# Nanobody recognition of a bacterial MmcQ/YjbR family protein

The target is a bacterial DNA-binding protein of the MmcQ/YjbR family.

Target sequence: MTATYHDDLEFLWKKFPGNAVWRRADTHKWYAALLKVPQSKLGLAGDEIITIIDLRLATADLAKLIDNDRYFPGYHMNKNHWYSIILDGRVTDAEIFDRLQTSYDLAH

Starting nanobody, numbered sequentially along the chain: QVQLQESGGGLVQAGGSLRLSCAASGSSVRILLTTWYRQAPGKQREWVATMFFLGQTTYASSVEGRFTLSRDNAKNTVYLQMNSLKPEDTAVYYCNLVSATGNYWGQGTQVTVSS

Computed backbone of the complex, before any changes:
């Protein structure tokens, strides 16, 4: 699952330039992905293209977090370890950067 | 409101160098990602290079080894150093910034490389 999932995301990135994946230099593990997707892929009405960031979180914390409004099950990622945030201002810059740090730490 | 200004374009002979700047101004905002694209007349816009918020960079194969991203966090500016320029690098270069509040585009800066 993890190896196949990794390969699929890298293929998608190469096919759709402008999407991005962040890796830790020391562990080579992904800690963030930036994707442009139709909003229907998150279960929203319509097909407007939105930008999302995928981030890691501990599984127990994910179960508490997901609301399908601010925090969505991770798009194209292992949904037991990842969630998605829409980058349209509904979650503040300060919170996004705090969550990036948490995700980075979890990619140990 | 975030506003982007690209600068540093111009006319240069093949083999020369230019440094493009992408400066963000307006409301205080933290930048997650800076991407350069370019578009030559009659062609589709093409990805050139991306800088991630922790400083990681990635480049299109056509420019790798010749183009280098850097940044000045105090000025909230990302630079694209373009060395060993070729006529096929001629294009309008666009900067795109992504933050938690949205996507922002500059107006573009023309780069023309004469043979």
């Amino acid at each position: 699952m993890t190896a196949t999932y990794h390969d699929d995301l890298e293929f998608l990135w190469k096919k759709f330039p402008g999407n991005a994946v962040w890796r830790r230099a020391d562990t080579h593990k992904w800690y963030a992905a930036l994707l442009k997707v139709p909003q229907s892929k998150l279960g929203l009405a319509g097909d407007e293209i939105i930008t999302i960031i995928d981030l890691r979180l501990a599984t127990a914390d994910l179960a508490k977090l997901i609301d399908n409004d601010r925090y969505f099950p991770g798009y194209h990622m292992n949904k037991n370890h990842w969630y998605s945030i829409i980058l349209d201002g509904r979650v503040t810059d300060a919170e996004i950067f705090d969550r990036l740090q948490t995700s980075y730490d979890l990619a140990h | 409101q975030v506003q982007l200004q690209e600068s540093g374009g111009g006319l240069v002979q093949a083999g020369g160098s230019l440094r493009l700047s992408c400066a963000a101004s307006g409301s205080s905002v933290r930048i997650l990602l800076t991407t350069w694209y370019r578009q030559a007349p009659g062609k589709q816009r093409e990805w050139v290079a991306t800088m991630f918020f922790l400083g990681q960079t990635t480049y299109a194969s056509s420019v790798e080894g010749r183009f280098t991203l850097s940044r000045d966090n105090a000025k909230n500016t990302v630079y694209l150093q373009m060395n060993s320029l070729k006529p096929e690098d001629t294009a309008v270069y666009y900067c795109n910034l992504v933050s938690a509040t949205g996507n922002y585009w500059g107006q573009g800066t023309q780069v023309t490389v004469s043979s």

All structures and effects on binding described here come from computation, and none has been measured in an experiment.

## Round 1: Gly102Arg

Gly102, in the nanobody's CDR3 loop, only grazes the target's Leu87. Replacing it with arginine is predicted to diminish binding relative to the starting design.

The mutant has no reliably modelled position on the target, so its contacts cannot be read. Glycine takes up little room and permits unusual backbone angles, and either property may matter here. Gly102 stays.

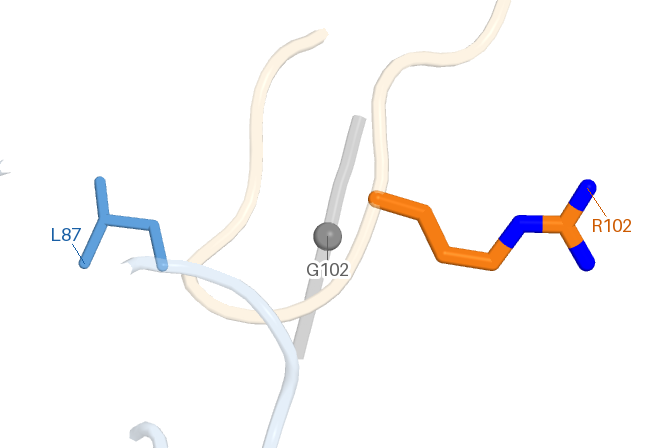
Gly102Arg beside the target's Leu87, with the old side chain in gray, the new one in orange and target residues in blue. The close-ups each come from a single predicted structure, whose polar contacts are dashed; only those that persist from model to model count as bonds in the text.

## Round 2: Ser99Trp

Ser99, also in CDR3, lies in light contact with the target's Leu87 and Asp93. A tryptophan here is predicted to diminish binding.

Again, no dependable complex emerges. The indole ring may be too large to fit where the loop approaches the target, and the mutation is dropped.

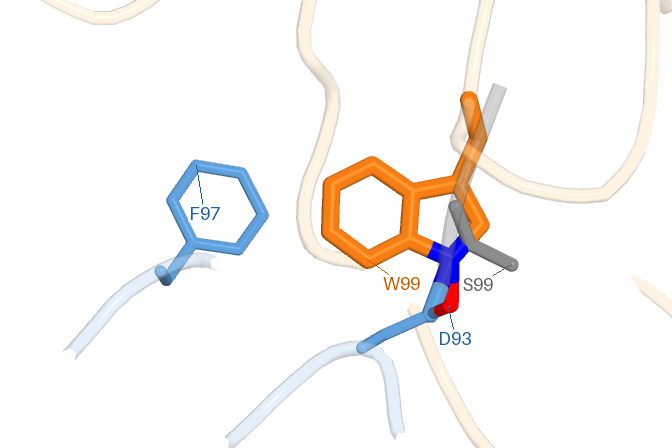
Ser99Trp with the target's Asp93 and Phe97.

## Round 3: Ala100Thr

Ala100 in CDR3 forms backbone-to-backbone hydrogen bonds with the target's Asp88 and Gly89. Its backbone also bonds to target Asp93, and it rests against Asp93 and Ile96. With threonine in its place, predicted binding is essentially unchanged.

Thr100 keeps the packing and the Gly89 bond and hydrogen-bonds to Asp93, but loses the Asp88 bond. The nanobody shifts, bringing its Arg30 against target Asp93 and taking its Leu54 away from target Tyr31. Gains and losses appear to cancel, and alanine is retained.

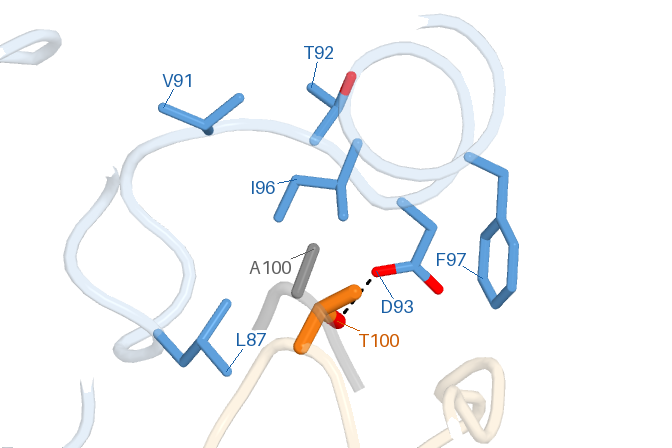
Ala100Thr among the target's Leu87, Val91, Thr92, Asp93, Ile96 and Phe97.

## Round 4: Phe53Val

Phe53 in CDR2 nestles among the target's Trp22, Tyr31, Phe97 and Leu100, a largely aromatic patch where strands meet a helix. Substituting valine is predicted to diminish binding.

The model cannot place this mutant with confidence. Valine is hydrophobic, but probably too short to span the surface that the phenyl ring covers. Phe53 remains.

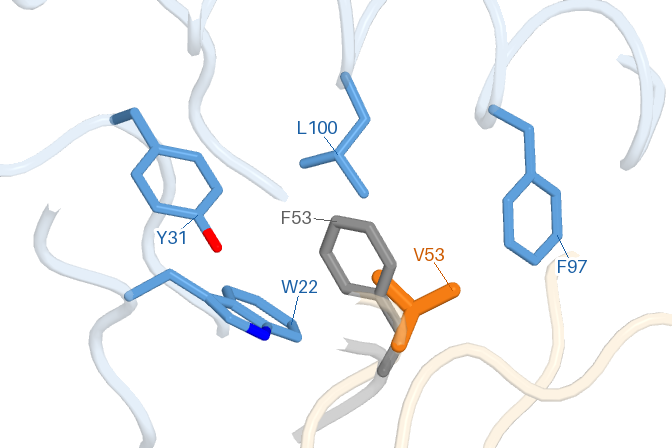
Phe53Val with the target's Trp22, Tyr31, Phe97 and Leu100.

## Round 5: Val98Tyr

Val98 in CDR3 makes a nonpolar contact with Leu34, on a target strand. The change to tyrosine is predicted to diminish binding and is not kept.

How the mutant would sit on the target is uncertain. A compact valine may already fill the space beside Leu34, leaving little room for a long, rigid phenol.

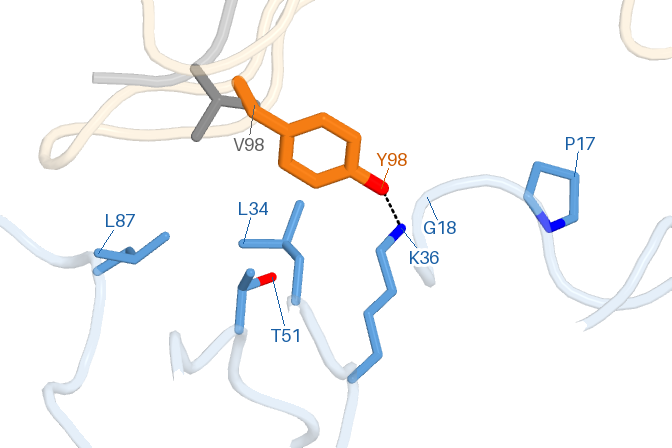
Val98Tyr near the target's Pro17, Gly18, Leu34, Lys36, Thr51 and Leu87.

## Round 6: Thr101Pro

Thr101 in CDR3 skims the target's Leu87, Asp88, Gly89 and Asp93. Proline at this position is predicted to diminish binding.

No trustworthy arrangement of the two proteins is found. Proline restricts the backbone and lacks an amide hydrogen, so it could disturb the hydrogen bonds made by neighbouring Ala100. Threonine stays.

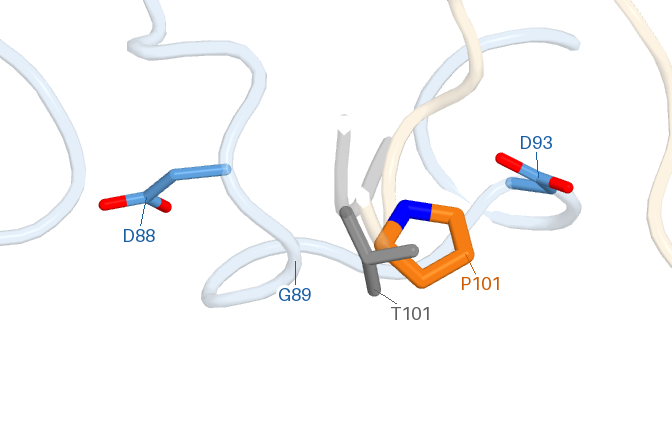
Thr101Pro with the target's Asp88, Gly89 and Asp93.

## Round 7: Gly102Leu

This mutation returns to CDR3 Gly102 and its marginal contact with the target's Leu87. Leucine is predicted to diminish binding, so the starting sequence remains the best design so far.

As with arginine, the placement of the nanobody becomes unreliable. Since a charged and a nonpolar side chain fare alike, the likelier problem is added bulk or the loss of glycine's backbone freedom.

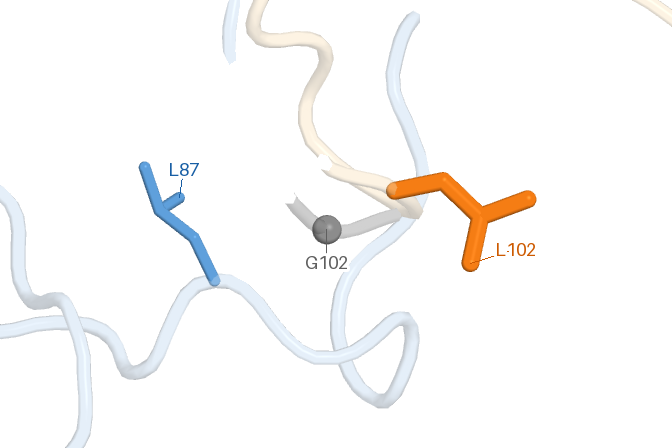
Gly102Leu beside the target's Leu87.

## Round 8: Phe52Asn

Phe52 in CDR2 lies against Ala20 and Trp22, on a target strand. Exchanging it for the smaller, polar asparagine is predicted to boost binding, and the mutant becomes the best design so far.

Asn52 still touches Trp22, while the nanobody's Leu33 takes over the contact with Ala20. The ring thus seems dispensable, and removing it may let neighbouring side chains settle more closely onto the strand.

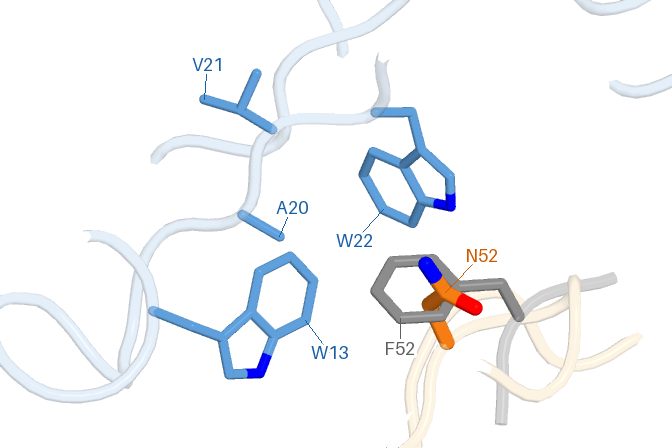
Phe52Asn with the target's Trp13, Ala20, Val21 and Trp22.

## Round 9: Ser99Thr

In the Asn52 design, CDR3 Ser99 has only glancing contact with the target's Leu87 and Asp93. Threonine, larger by a methyl group, is predicted to boost binding and is carried forward.

Thr99 itself merely brushes Leu87, and the main changes lie elsewhere. The nanobody's Arg30 gains a salt bridge with target Asp93, and its Asn52 and Gln56 both gain hydrogen bonds to target Tyr31, although Ala100 loses its backbone bond to Asp93. A small branched residue may steady CDR3 and adjust how the whole nanobody sits, without the crowding suspected for tryptophan.

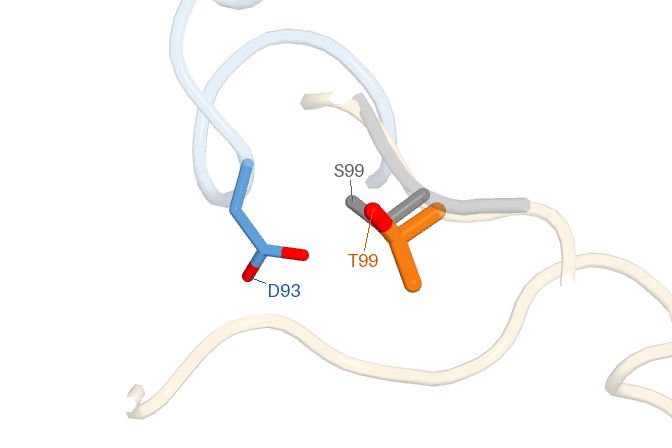
Ser99Thr near the target's Asp93.

## Round 10: Tyr59Trp

Tyr59, at the end of CDR2, has no persistent contact with the target. Mutating it to tryptophan leaves predicted binding about the same.

Trp59 finds no lasting partner either, which suggests that the position lies outside the working interface. Tyrosine is kept.

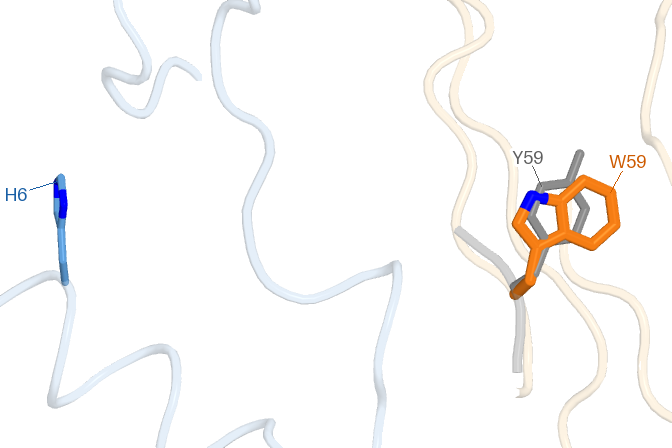
Tyr59Trp with the target's His6.

## Round 11: Asn96Val

Asn96, at the base of CDR3, just reaches the target's Lys36. Valine is predicted to make no appreciable difference to binding.

Val96 has no stable contact with the target, while the nanobody's Asn103 gains a hydrogen bond to target Thr51. The original contact probably contributes little. The best design so far keeps Asn96.

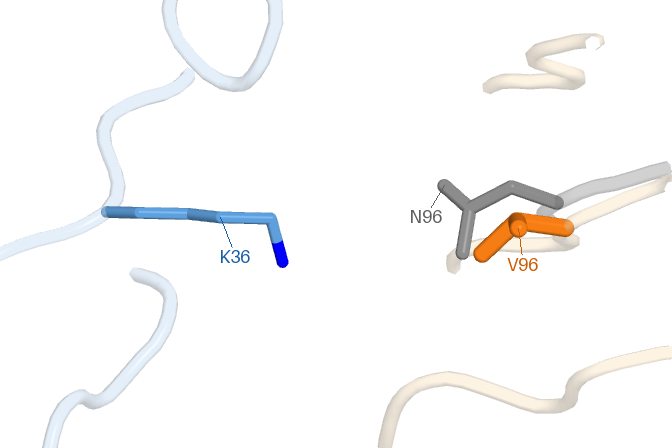
Asn96Val near the target's Lys36.

## Round 12: Phe53Ile

CDR2 Phe53 still occupies the patch formed by the target's Trp22, Tyr31, Phe97 and Leu100. Isoleucine in its place is predicted to diminish binding and is set aside.

Ile53 retains only the contact with Phe97. Although longer than valine, it apparently cannot reproduce the breadth of a flat aromatic ring.

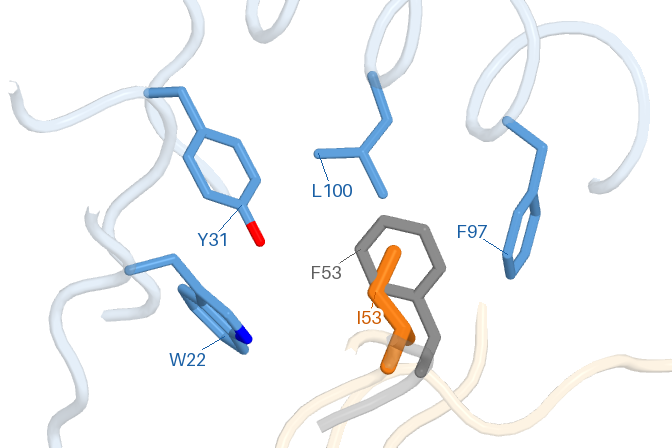
Phe53Ile with the target's Trp22, Tyr31, Phe97 and Leu100.

## Round 13: Phe53Leu

Leucine, which branches farther from the backbone, now replaces Phe53 against the same target residues, Trp22, Tyr31, Phe97 and Leu100. This mutation is predicted to diminish binding, and phenylalanine stays.

Leu53 reaches only Trp22. The nanobody's Leu54 moves onto that tryptophan and its Asn103 bonds to target Thr51. However, its Leu32 parts from target Ile96, its Leu33 from Trp22, and its Asn52 no longer bonds to Tyr31. Taken together, valine, isoleucine and leucine suggest that this patch needs the size and shape of a ring as well as hydrophobicity.

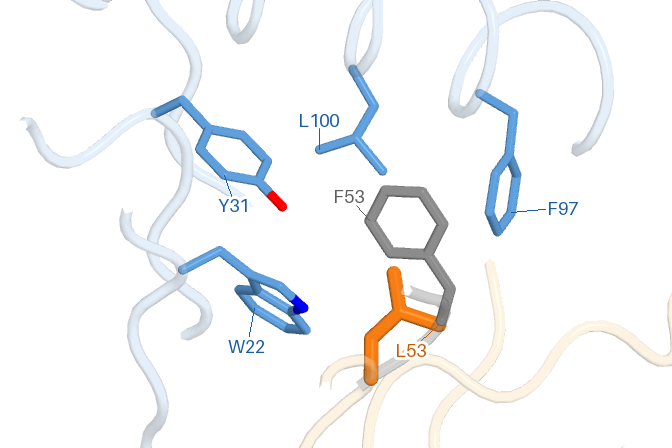
Phe53Leu with the target's Trp22, Tyr31, Phe97 and Leu100.

## Round 14: Asn52Phe

Asn52 in CDR2 touches the target's Trp22 and hydrogen-bonds to its Tyr31. Restoring the original phenylalanine, now with Thr99 present, is predicted to diminish binding.

The ring meets target Tyr5, Leu9 and Trp22 but cannot make the Tyr31 bond. The nanobody's Gln56 also loses its bonds to Tyr31 and the backbone of target Arg23, and its Leu32 leaves target Leu87. The added nonpolar contact seems a poor exchange for this polar network. Asparagine, favored with either serine or threonine at position 99, is retained.

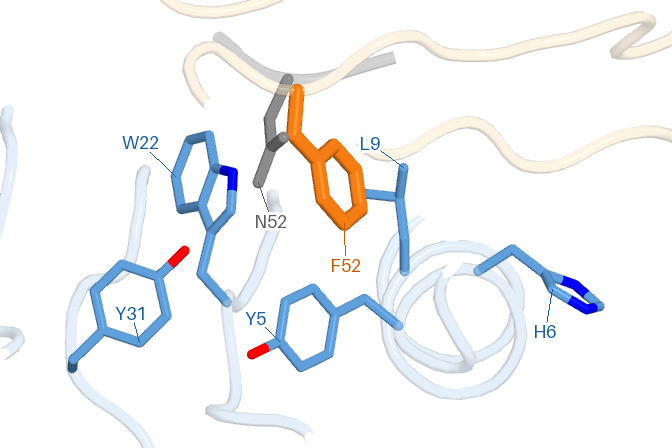
Asn52Phe among the target's Tyr5, His6, Leu9, Trp22 and Tyr31.

## Round 15: Arg30Asn

Arg30 in CDR1 engages the target's Asp93 through both a salt bridge and a backbone hydrogen bond, and lies against Phe97 on the same helix. Shortening it to neutral asparagine is predicted to diminish binding.

Asn30 touches both residues but makes neither polar interaction. In addition, nanobody Leu54 separates from target Tyr31, and Ala100 from target Ile96. Arginine's charge and reach probably help hold the nanobody against this helix, and it stays.

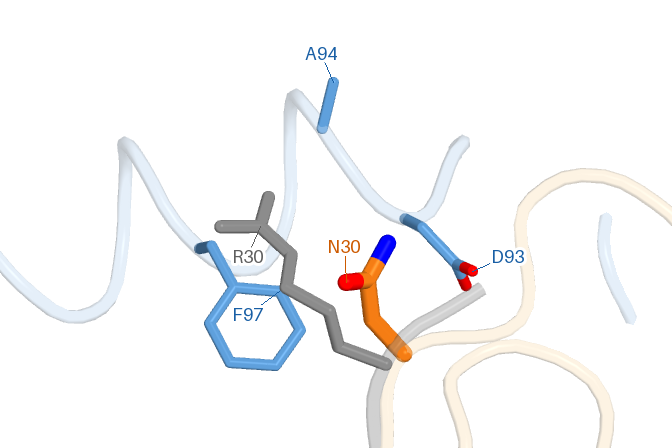
Arg30Asn with the target's Asp93, Ala94 and Phe97.

## Round 16: Ala100Ser

In the best design so far, CDR3 Ala100 pairs its backbone with those of the target's Asp88 and Gly89 and sits against Asp93 and Ile96. Serine here is predicted to boost binding, and the mutation is kept.

Ser100 preserves all these contacts, including the Asp88 bond that threonine lost in the starting design. The framework residues Arg45 and Trp105 now reach target Pro17, while nanobody Leu32 and Leu54 lose touch with target Leu87 and Tyr31, respectively. The hydroxyl shows no new hydrogen bond, so the local contacts do not explain the gain. A subtle reseating of the nanobody may contribute.

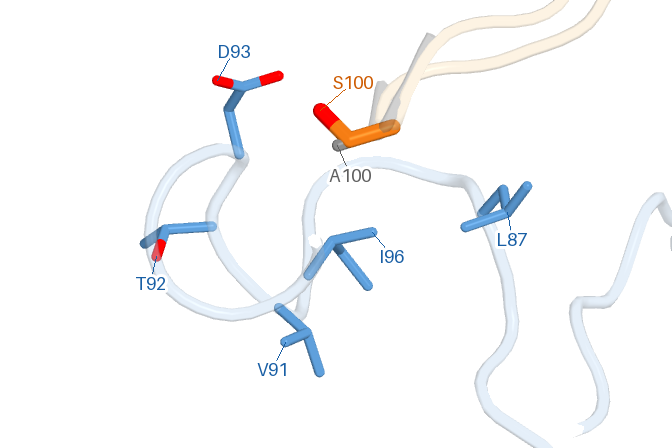
Ala100Ser among the target's Leu87, Val91, Thr92, Asp93 and Ile96.

## The resulting design

The best design overall carries Phe52Asn + Ser99Thr + Ala100Ser. Its interface is modelled with confidence, and it is predicted to bind far better than the starting nanobody.

Final sequence: QVQLQESGGGLVQAGGSLRLSCAASGSSVRILLTTWYRQAPGKQREWVATMNFLGQTTYASSVEGRFTLSRDNAKNTVYLQMNSLKPEDTAVYYCNLVTSTGNYWGQGTQVTVSS

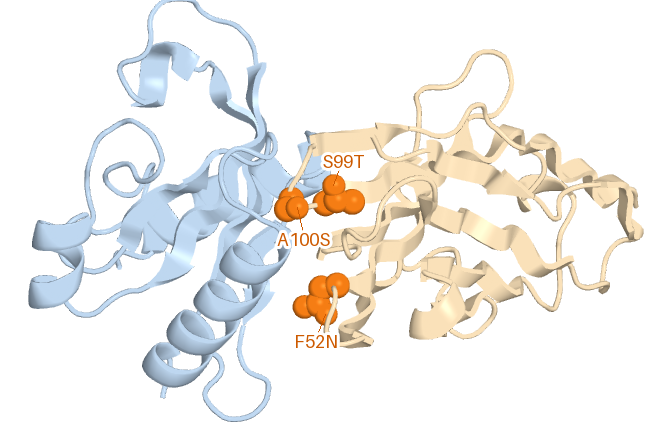
The final complex, with the target in pale blue, the nanobody in pale orange and the side chains that differ from the start as orange spheres.

## What the target wants from a binder

The predictions favor a hydrophobic centre with well-placed polar contacts around it. Nanobody position 53 calls for an aromatic ring to cover the target's Trp22, Tyr31, Phe97 and Leu100. The binder's Leu32, Leu33 and Val98 extend this nonpolar surface toward target Ile96 and Leu34, while its framework rests on target Trp13 and Pro17.

Beside the ring, position 52 does better with a small polar amide, which joins Gln56 in bonding to target Tyr31. Position 30 favors a long, positively charged side chain that pairs with target Asp93.

CDR3 recognizes the target loop from Leu87 to Gly89 largely through backbone hydrogen bonds, and the predictions favor compact residues there: threonine at 99, serine at 100 and glycine at 102. They argue against bulky side chains at 98, 99 and 102, proline at 101, aliphatic replacements at 53, phenylalanine at 52 and loss of the arginine at 30. The mutations tried at 59 and 96, where target contact is faint or absent, offer no predicted advantage.